Side-chain edits to a minibinder against a Bacteroidota rhodanese domain

An arginine, set in a helix just beyond a short loop of small residues, is the landmark of this site on a rhodanese domain-containing protein from Bacteroidota. None of the binders described here was made or assayed, and all structures and outcomes were computed.

Target sequence: MIQQFKQFLGFGSNVDYQELIENGAKVVDVRSREEYASGHAEGSLNIPVNEVPQKIQQIKNLKSPVILCCASGMRASSVMGILKDAGMEVYNAGSWMNV

Starting binder, 73 residues: QLLTEEEFEGLSKTERIVETNRVIDYYIDDLGLDPVAAEQVEYRVAERQKKNPGSEGAFYRELVEELERLRNQ

In the starting model, binder helix 2 ran past target Val49, Asn50, Pro53, Ser78 and Ile82 toward an acidic patch at Glu34 and Glu35. Binder helix 3 lay against the target's Ala71–Gly73 loop and Met74. Each helix made a salt bridge to the landmark, target Arg75, through binder Asp25 and Glu39 respectively. All edits were to the binder, and each variant was built from and compared with the best design so far.

The first variant carried Pro35→Leu, early in helix 3, where the proline rested against target Glu35. The edit appeared highly detrimental to predicted binding, and no reliable complex was modelled. Proline often suits the start of a helix, and the larger, more flexible leucine may have disturbed that local shape.

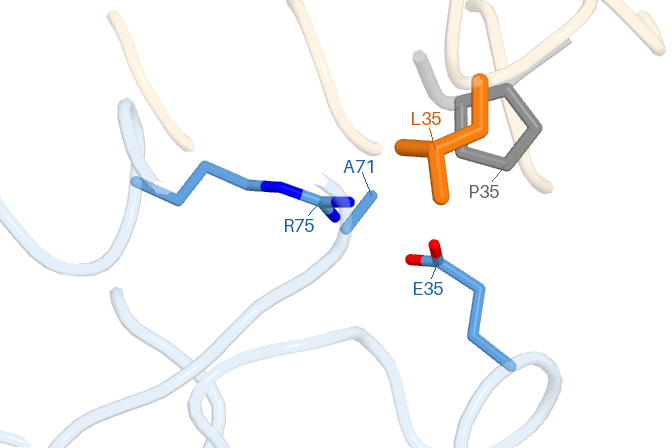
Pro35→Leu laid onto the earlier pose near target Glu35, Ala71 and Arg75, with the old side chain gray, the new one orange and target residues blue. In every panel, a dashed line is a polar contact in that particular model; the text follows the consensus of the predictions, so the two can differ.

Ile28→Leu altered a helix 2 residue that also touched target Glu35. This variant gave a large loss in predicted affinity, and its placement on the target was uncertain. Since the two residues are isomers, side-chain shape probably mattered more than hydrophobicity.

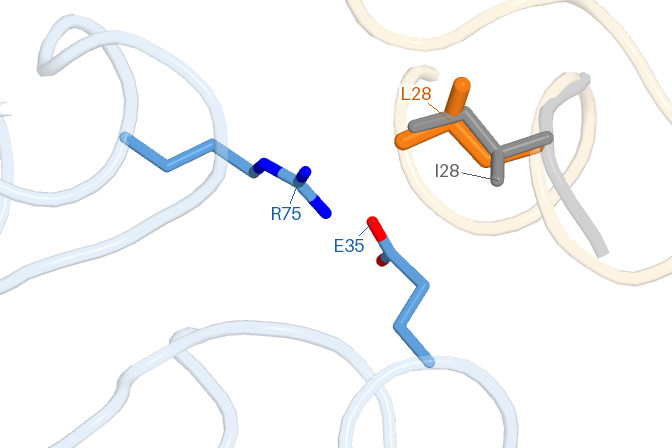
Ile28→Leu laid onto the earlier pose, with target Glu35 and Arg75.

Val18→Phe enlarged a helix 2 side chain that lay against target Asn50 and Pro53. The computed effect on binding was a sharp reduction, with no dependable binding mode. The ring may have been too bulky for a surface that accommodated valine.

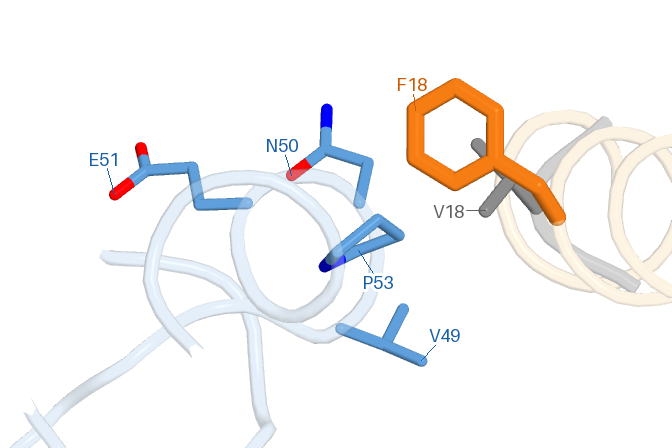
Val18→Phe with target Val49, Asn50, Glu51 and Pro53.

The next variant combined Pro35→Gln, Val36→Ile, Glu39→Lys and Tyr43→Phe in helix 3. Pro35 had touched target Glu35, Val36 target Ala71, and Tyr43 target Met74, while Glu39 had hydrogen-bonded to the target's backbone from Ser72 to Met74 and paired with Arg75. Predicted binding got much worse, and the complex could not be placed with confidence. A lysine facing backbone amides and an arginine was a plausible cause, but no edit was isolated.

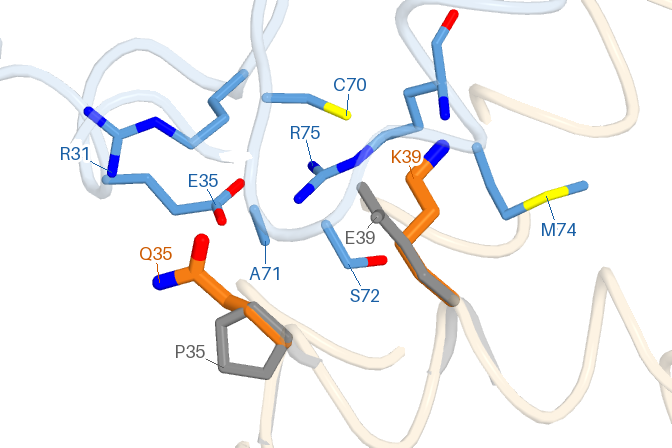
Glu39→Lys and Pro35→Gln laid onto the earlier pose, with target residues including Glu35, Ser72, Met74 and Arg75.

Ile28→Val shortened the side chain next to target Glu35 by one carbon. It appeared strongly detrimental to modelled binding and left the binder's position unresolved. Together with the leucine result, this suggested that the position needed both the length and the branching of isoleucine.

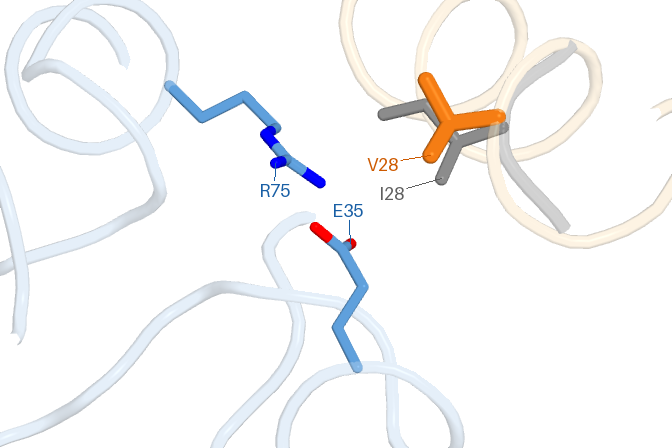
Ile28→Val laid onto the earlier pose, with target Glu35 and Arg75.

Arg44→Glu reversed the charge of a helix 3 residue that had no persistent contact with the target. The variant gained predicted affinity and became the best design so far. Glu44 made no persistent contact either, but binder Gln40 and Tyr43 now reached target Phe5 and binder Ile24 met target Arg75, while Pro35 drew back from target Glu35. The benefit therefore seemed indirect, perhaps helping helix 3 settle against the target's N-terminal helix.

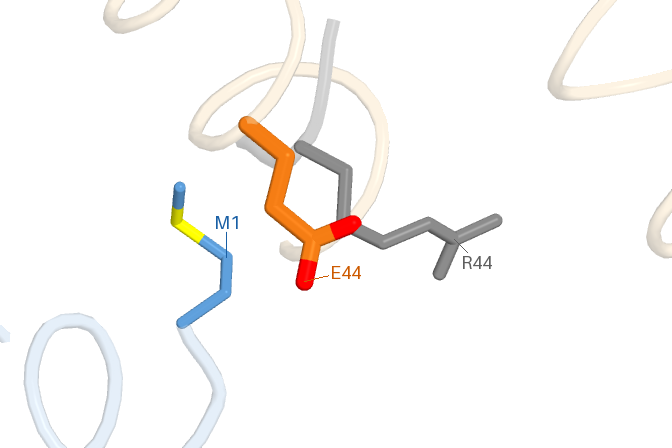
Arg44→Glu with target Met1.

Glu39→Asp shortened the acid that bonded to the target's Ser72 side chain, the backbone from Ser72 to Met74, and Arg75. Its predicted effect was a large reduction in binding, with no trustworthy model of the complex. The charge was unchanged, so the carboxylate probably needed glutamate's extra methylene to reach these hydrogen-bond donors.

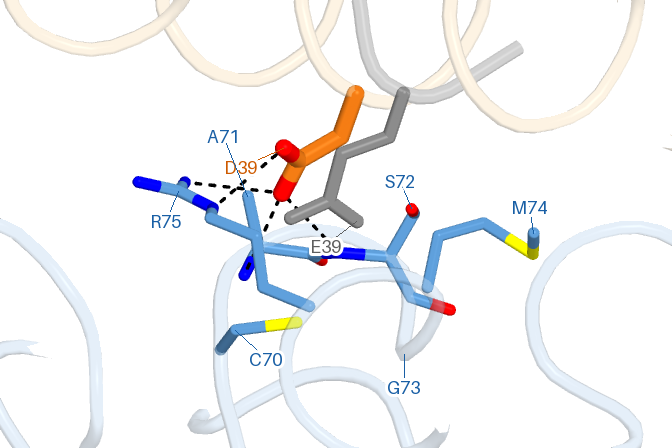
Glu39→Asp with the target segment from Cys70 to Arg75.

Asp29→Asn neutralized a helix 2 residue that hydrogen-bonded to target Ser32, touched Glu34 and lay close to the like charges of Glu34 and Glu35. Here, computed binding got worse. Asn29 kept the hydrogen bond and removed the charge conflict, but lost the contact with Glu34. That contact, or a stronger bond from serine to a charged acceptor, may have outweighed the repulsion.

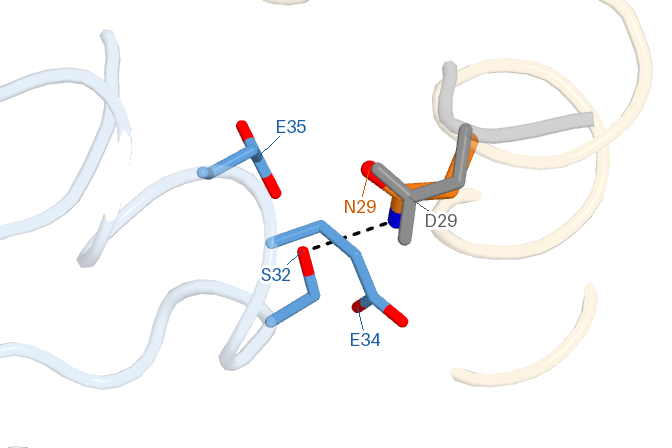
Asp29→Asn with target Ser32, Glu34 and Glu35.

Ile28→Val, Pro35→Leu, Val36→Met and Glu39→Thr were then introduced together. Ile28 had contacted target Glu35, Pro35 had only grazed the target, Val36 had rested on target Ala71, and Glu39 had bound the target loop and Arg75. The set appeared very detrimental to predicted binding and yielded no reliable pose. The first two edits had each been damaging alone and threonine could not form the salt bridge, so the contribution of Met36 remained unknown.

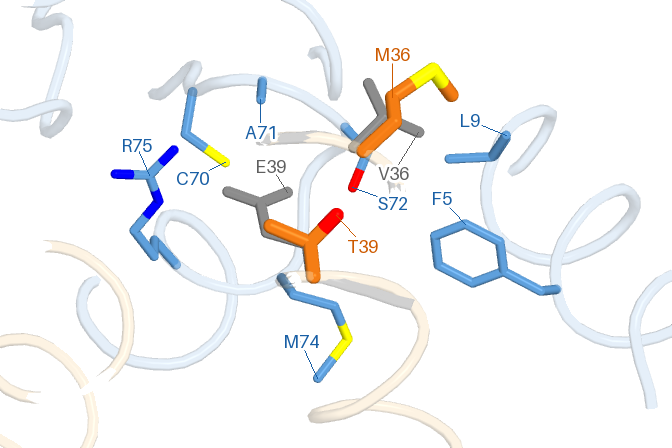
Glu39→Thr and Val36→Met laid onto the earlier pose, with target residues including Phe5, Ala71, Met74 and Arg75.

Tyr43→Phe, now by itself, removed the hydroxyl from a ring that lay against target Gln4, Phe5, Phe8 and Met74. The result was a gain in predicted affinity, and the edit was carried forward. Phe43 kept the same neighbours, and binder Glu47 came into contact with target Met1. This largely nonpolar patch probably favored a ring with no polar group to bury.

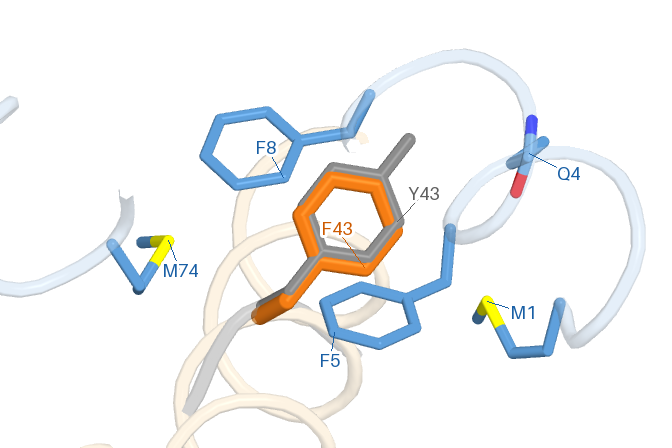
Tyr43→Phe with target Met1, Gln4, Phe5, Phe8 and Met74.

Another variant joined Ile17→Asp and Asp29→Glu in helix 2 with Glu44→Asp and Lys51→Ile in helix 3. Ile17 had touched target Ile82, Asp29 had bonded to target Ser32, Glu44 by now touched target Met1, and Lys51 had brushed target Gln4. The modelled effect on binding was a large reduction, and the binder adopted a different pose. Asp17 contacted target Val49 and Arg75 and hydrogen-bonded to Ser78. Glu29 lost the Ser32 bond but stayed beside target Glu34, and neither Asp44 nor Ile51 held a contact. Charging a hydrophobic position may have driven the shift, although the edits could not be separated.

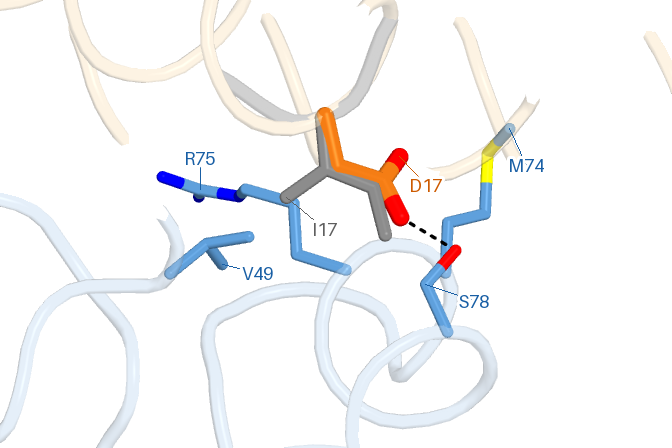
Ile17→Asp, with the old binder laid onto the new pose, near target Val49, Met74, Arg75 and Ser78.

Phe43→Ile replaced the ring facing target Gln4, Phe5, Phe8 and Met74 with a branched aliphatic group. Binding was predicted to get far worse, and no well-defined complex emerged. Hydrophobicity alone seemed insufficient, possibly because isoleucine lacked the reach and flat face of the ring.

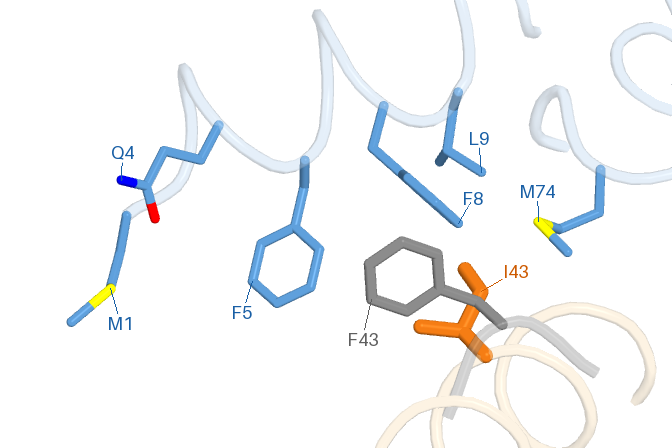
Phe43→Ile with target residues including Gln4, Phe5, Phe8 and Met74.

Ala46→Ile, Glu47→Gln and Lys51→Ala in helix 3 were combined with Glu62→Arg in helix 4. Glu47 had touched target Met1 and Lys51 had skimmed target Gln4, whereas Ala46 and Glu62 had no lasting contacts. The combination appeared beneficial to predicted binding, and all four edits were kept. Ile46 lightly touched target Met74, Gln47 stayed on Met1, and Ala51 and Arg62 had no regular partner. Binder Asn21 also regained a hydrogen bond to target Ser78 seen in the starting model. Extra nonpolar cover near the methionines may have helped, but no single edit could be credited.

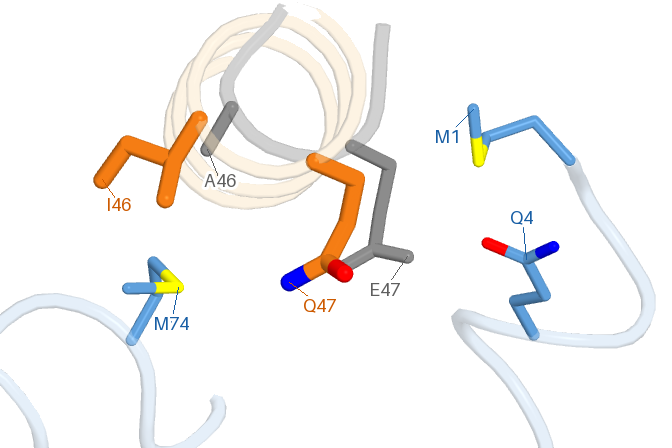
Glu47→Gln and Ala46→Ile with target Met1, Gln4 and Met74.

Glu42→Asn placed a shorter, neutral side chain where glutamate had rested on target Met74. Predicted affinity was about the same, and the edit was not adopted. Asn42 made only marginal contact with Met74, suggesting that neither the charge nor close packing was essential here.

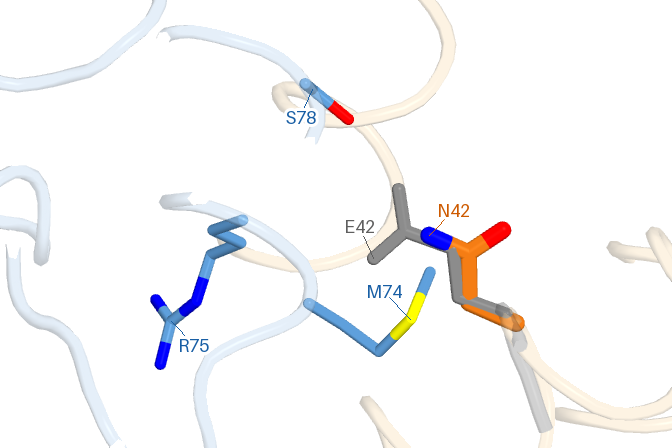
Glu42→Asn with target Met74, Arg75 and Ser78.

Glu44→Arg restored the original residue at a position now touching target Met1. The computed effect was a reduction in binding. Arg44 still touched Met1, but binder Gln40 lost target Phe5 and binder Gln47 lost Met1. As with the opposite edit, this position seemed to act through the seating of its neighbours.

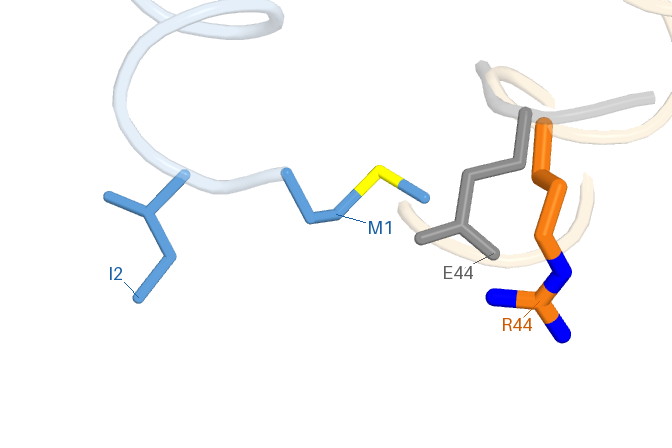
Glu44→Arg with target Met1 and Ile2.

Ile28→Val was applied to the current design, in which isoleucine still lay against target Glu35. Predicted binding got much worse, again without a dependable pose. The intervening gains had apparently not relaxed the need for isoleucine, though its limited contact with the target did not explain so large an effect.

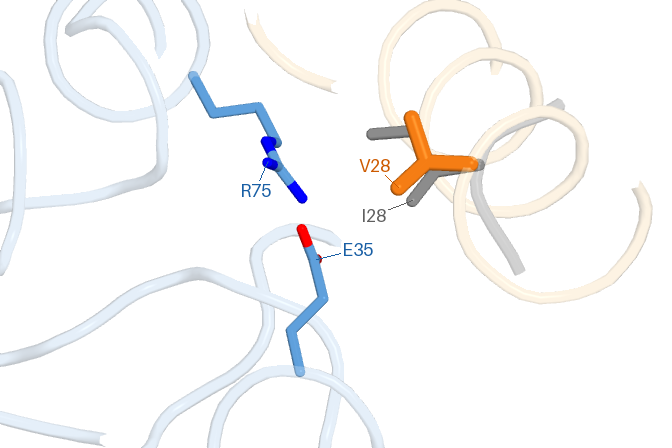
Ile28→Val with target Glu35 and Arg75.

Phe43→Ser put a small polar residue in place of the ring against target Gln4, Phe5, Phe8 and Met74. The edit appeared detrimental to modelled binding. Ser43 retained only Met74, and binder Gln40, Glu44 and Gln47 lost their contacts with target Phe5 or Met1. The ring thus seemed to hold helix 3 against the target's N-terminus. Serine did less harm than isoleucine, perhaps because it left a gap without adding an ill-fitting branch.

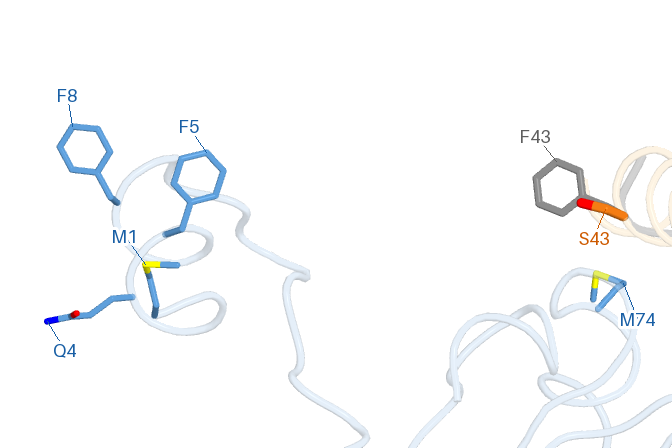
Phe43→Ser with target Met1, Gln4, Phe5, Phe8 and Met74.

Glu42→Thr introduced a β-branched residue in place of the glutamate touching target Met74. This variant lost predicted affinity. Thr42 still lay against Met74, so the contacts did not account for the change. Given that asparagine was tolerated, branching next to the helix backbone was a likelier cause than loss of charge.

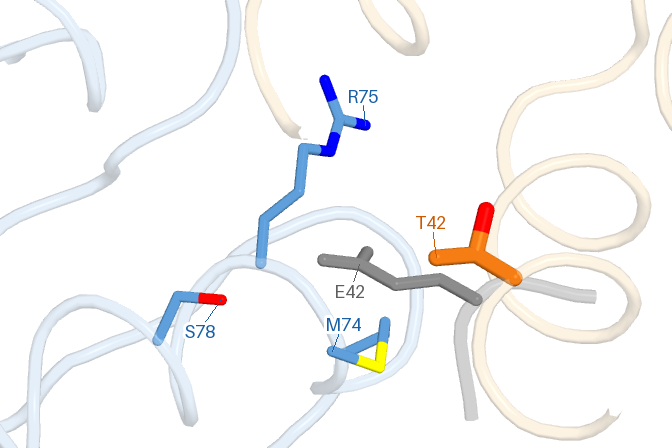
Glu42→Thr with target Met74, Arg75 and Ser78.

Gln47→Pro changed a helix 3 residue in contact with target Met1. The predicted effect was a severe reduction in binding, and the binder could not be reliably positioned. Proline lacks a backbone amide hydrogen and, this far into the helix, probably distorted the segment carrying Phe43.

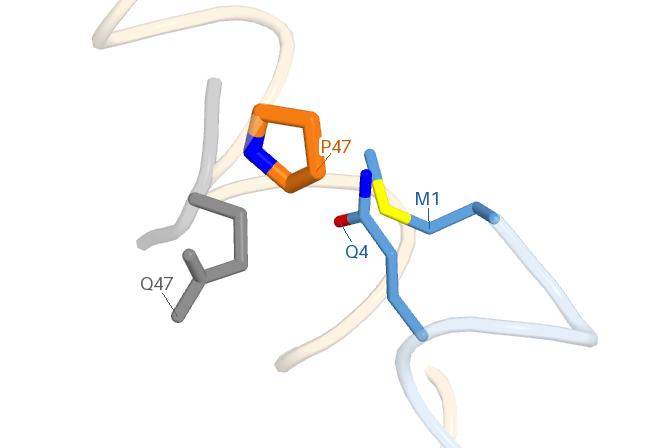
Gln47→Pro laid onto the earlier pose, with target Met1 and Gln4.

The best design overall carried Tyr43→Phe, Arg44→Glu, Ala46→Ile, Glu47→Gln, Lys51→Ala and Glu62→Arg. Its predicted binding was far better than that of the starting design, and its interface was modelled with confidence.

Final binder: QLLTEEEFEGLSKTERIVETNRVIDYYIDDLGLDPVAAEQVEFEVIQRQKANPGSEGAFYRRLVEELERLRNQ

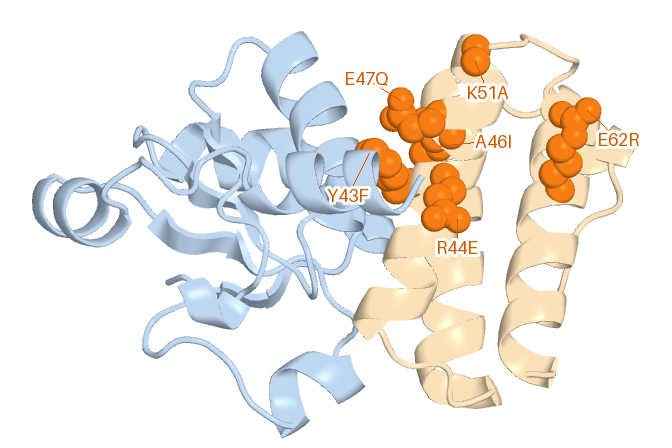
The final complex, with the target pale blue, the binder pale orange and side chains that differ from the start as orange spheres.

For this target, the predictions favored two anchors on binder helix 3. One was a glutamate at position 39, long enough to bond to the target backbone from Ala71 to Met74 and pair with Arg75. The other was an aromatic ring at position 43, preferably phenylalanine, against target Gln4, Phe5, Phe8 and Met74. Glutamate was preferred to arginine at position 44, and with Gln40 and Gln47 it extended the interface to target Phe5 and Met1. On helix 2, the models favored a compact valine at position 18, isoleucine specifically at 28, and aspartate at 29 despite its acidic neighbours. Binder Asp25, paired with target Arg75, and Asn21, bonded to target Ser78, also contributed contacts but were never varied.

The predictions argued against shortening Glu39, removing the ring at position 43, placing a bulky ring at 18, neutralizing Asp29 or exchanging Ile28 even for a close relative. Within helix 3, they favored keeping Pro35 near its start while avoiding threonine at 42 and proline at 47.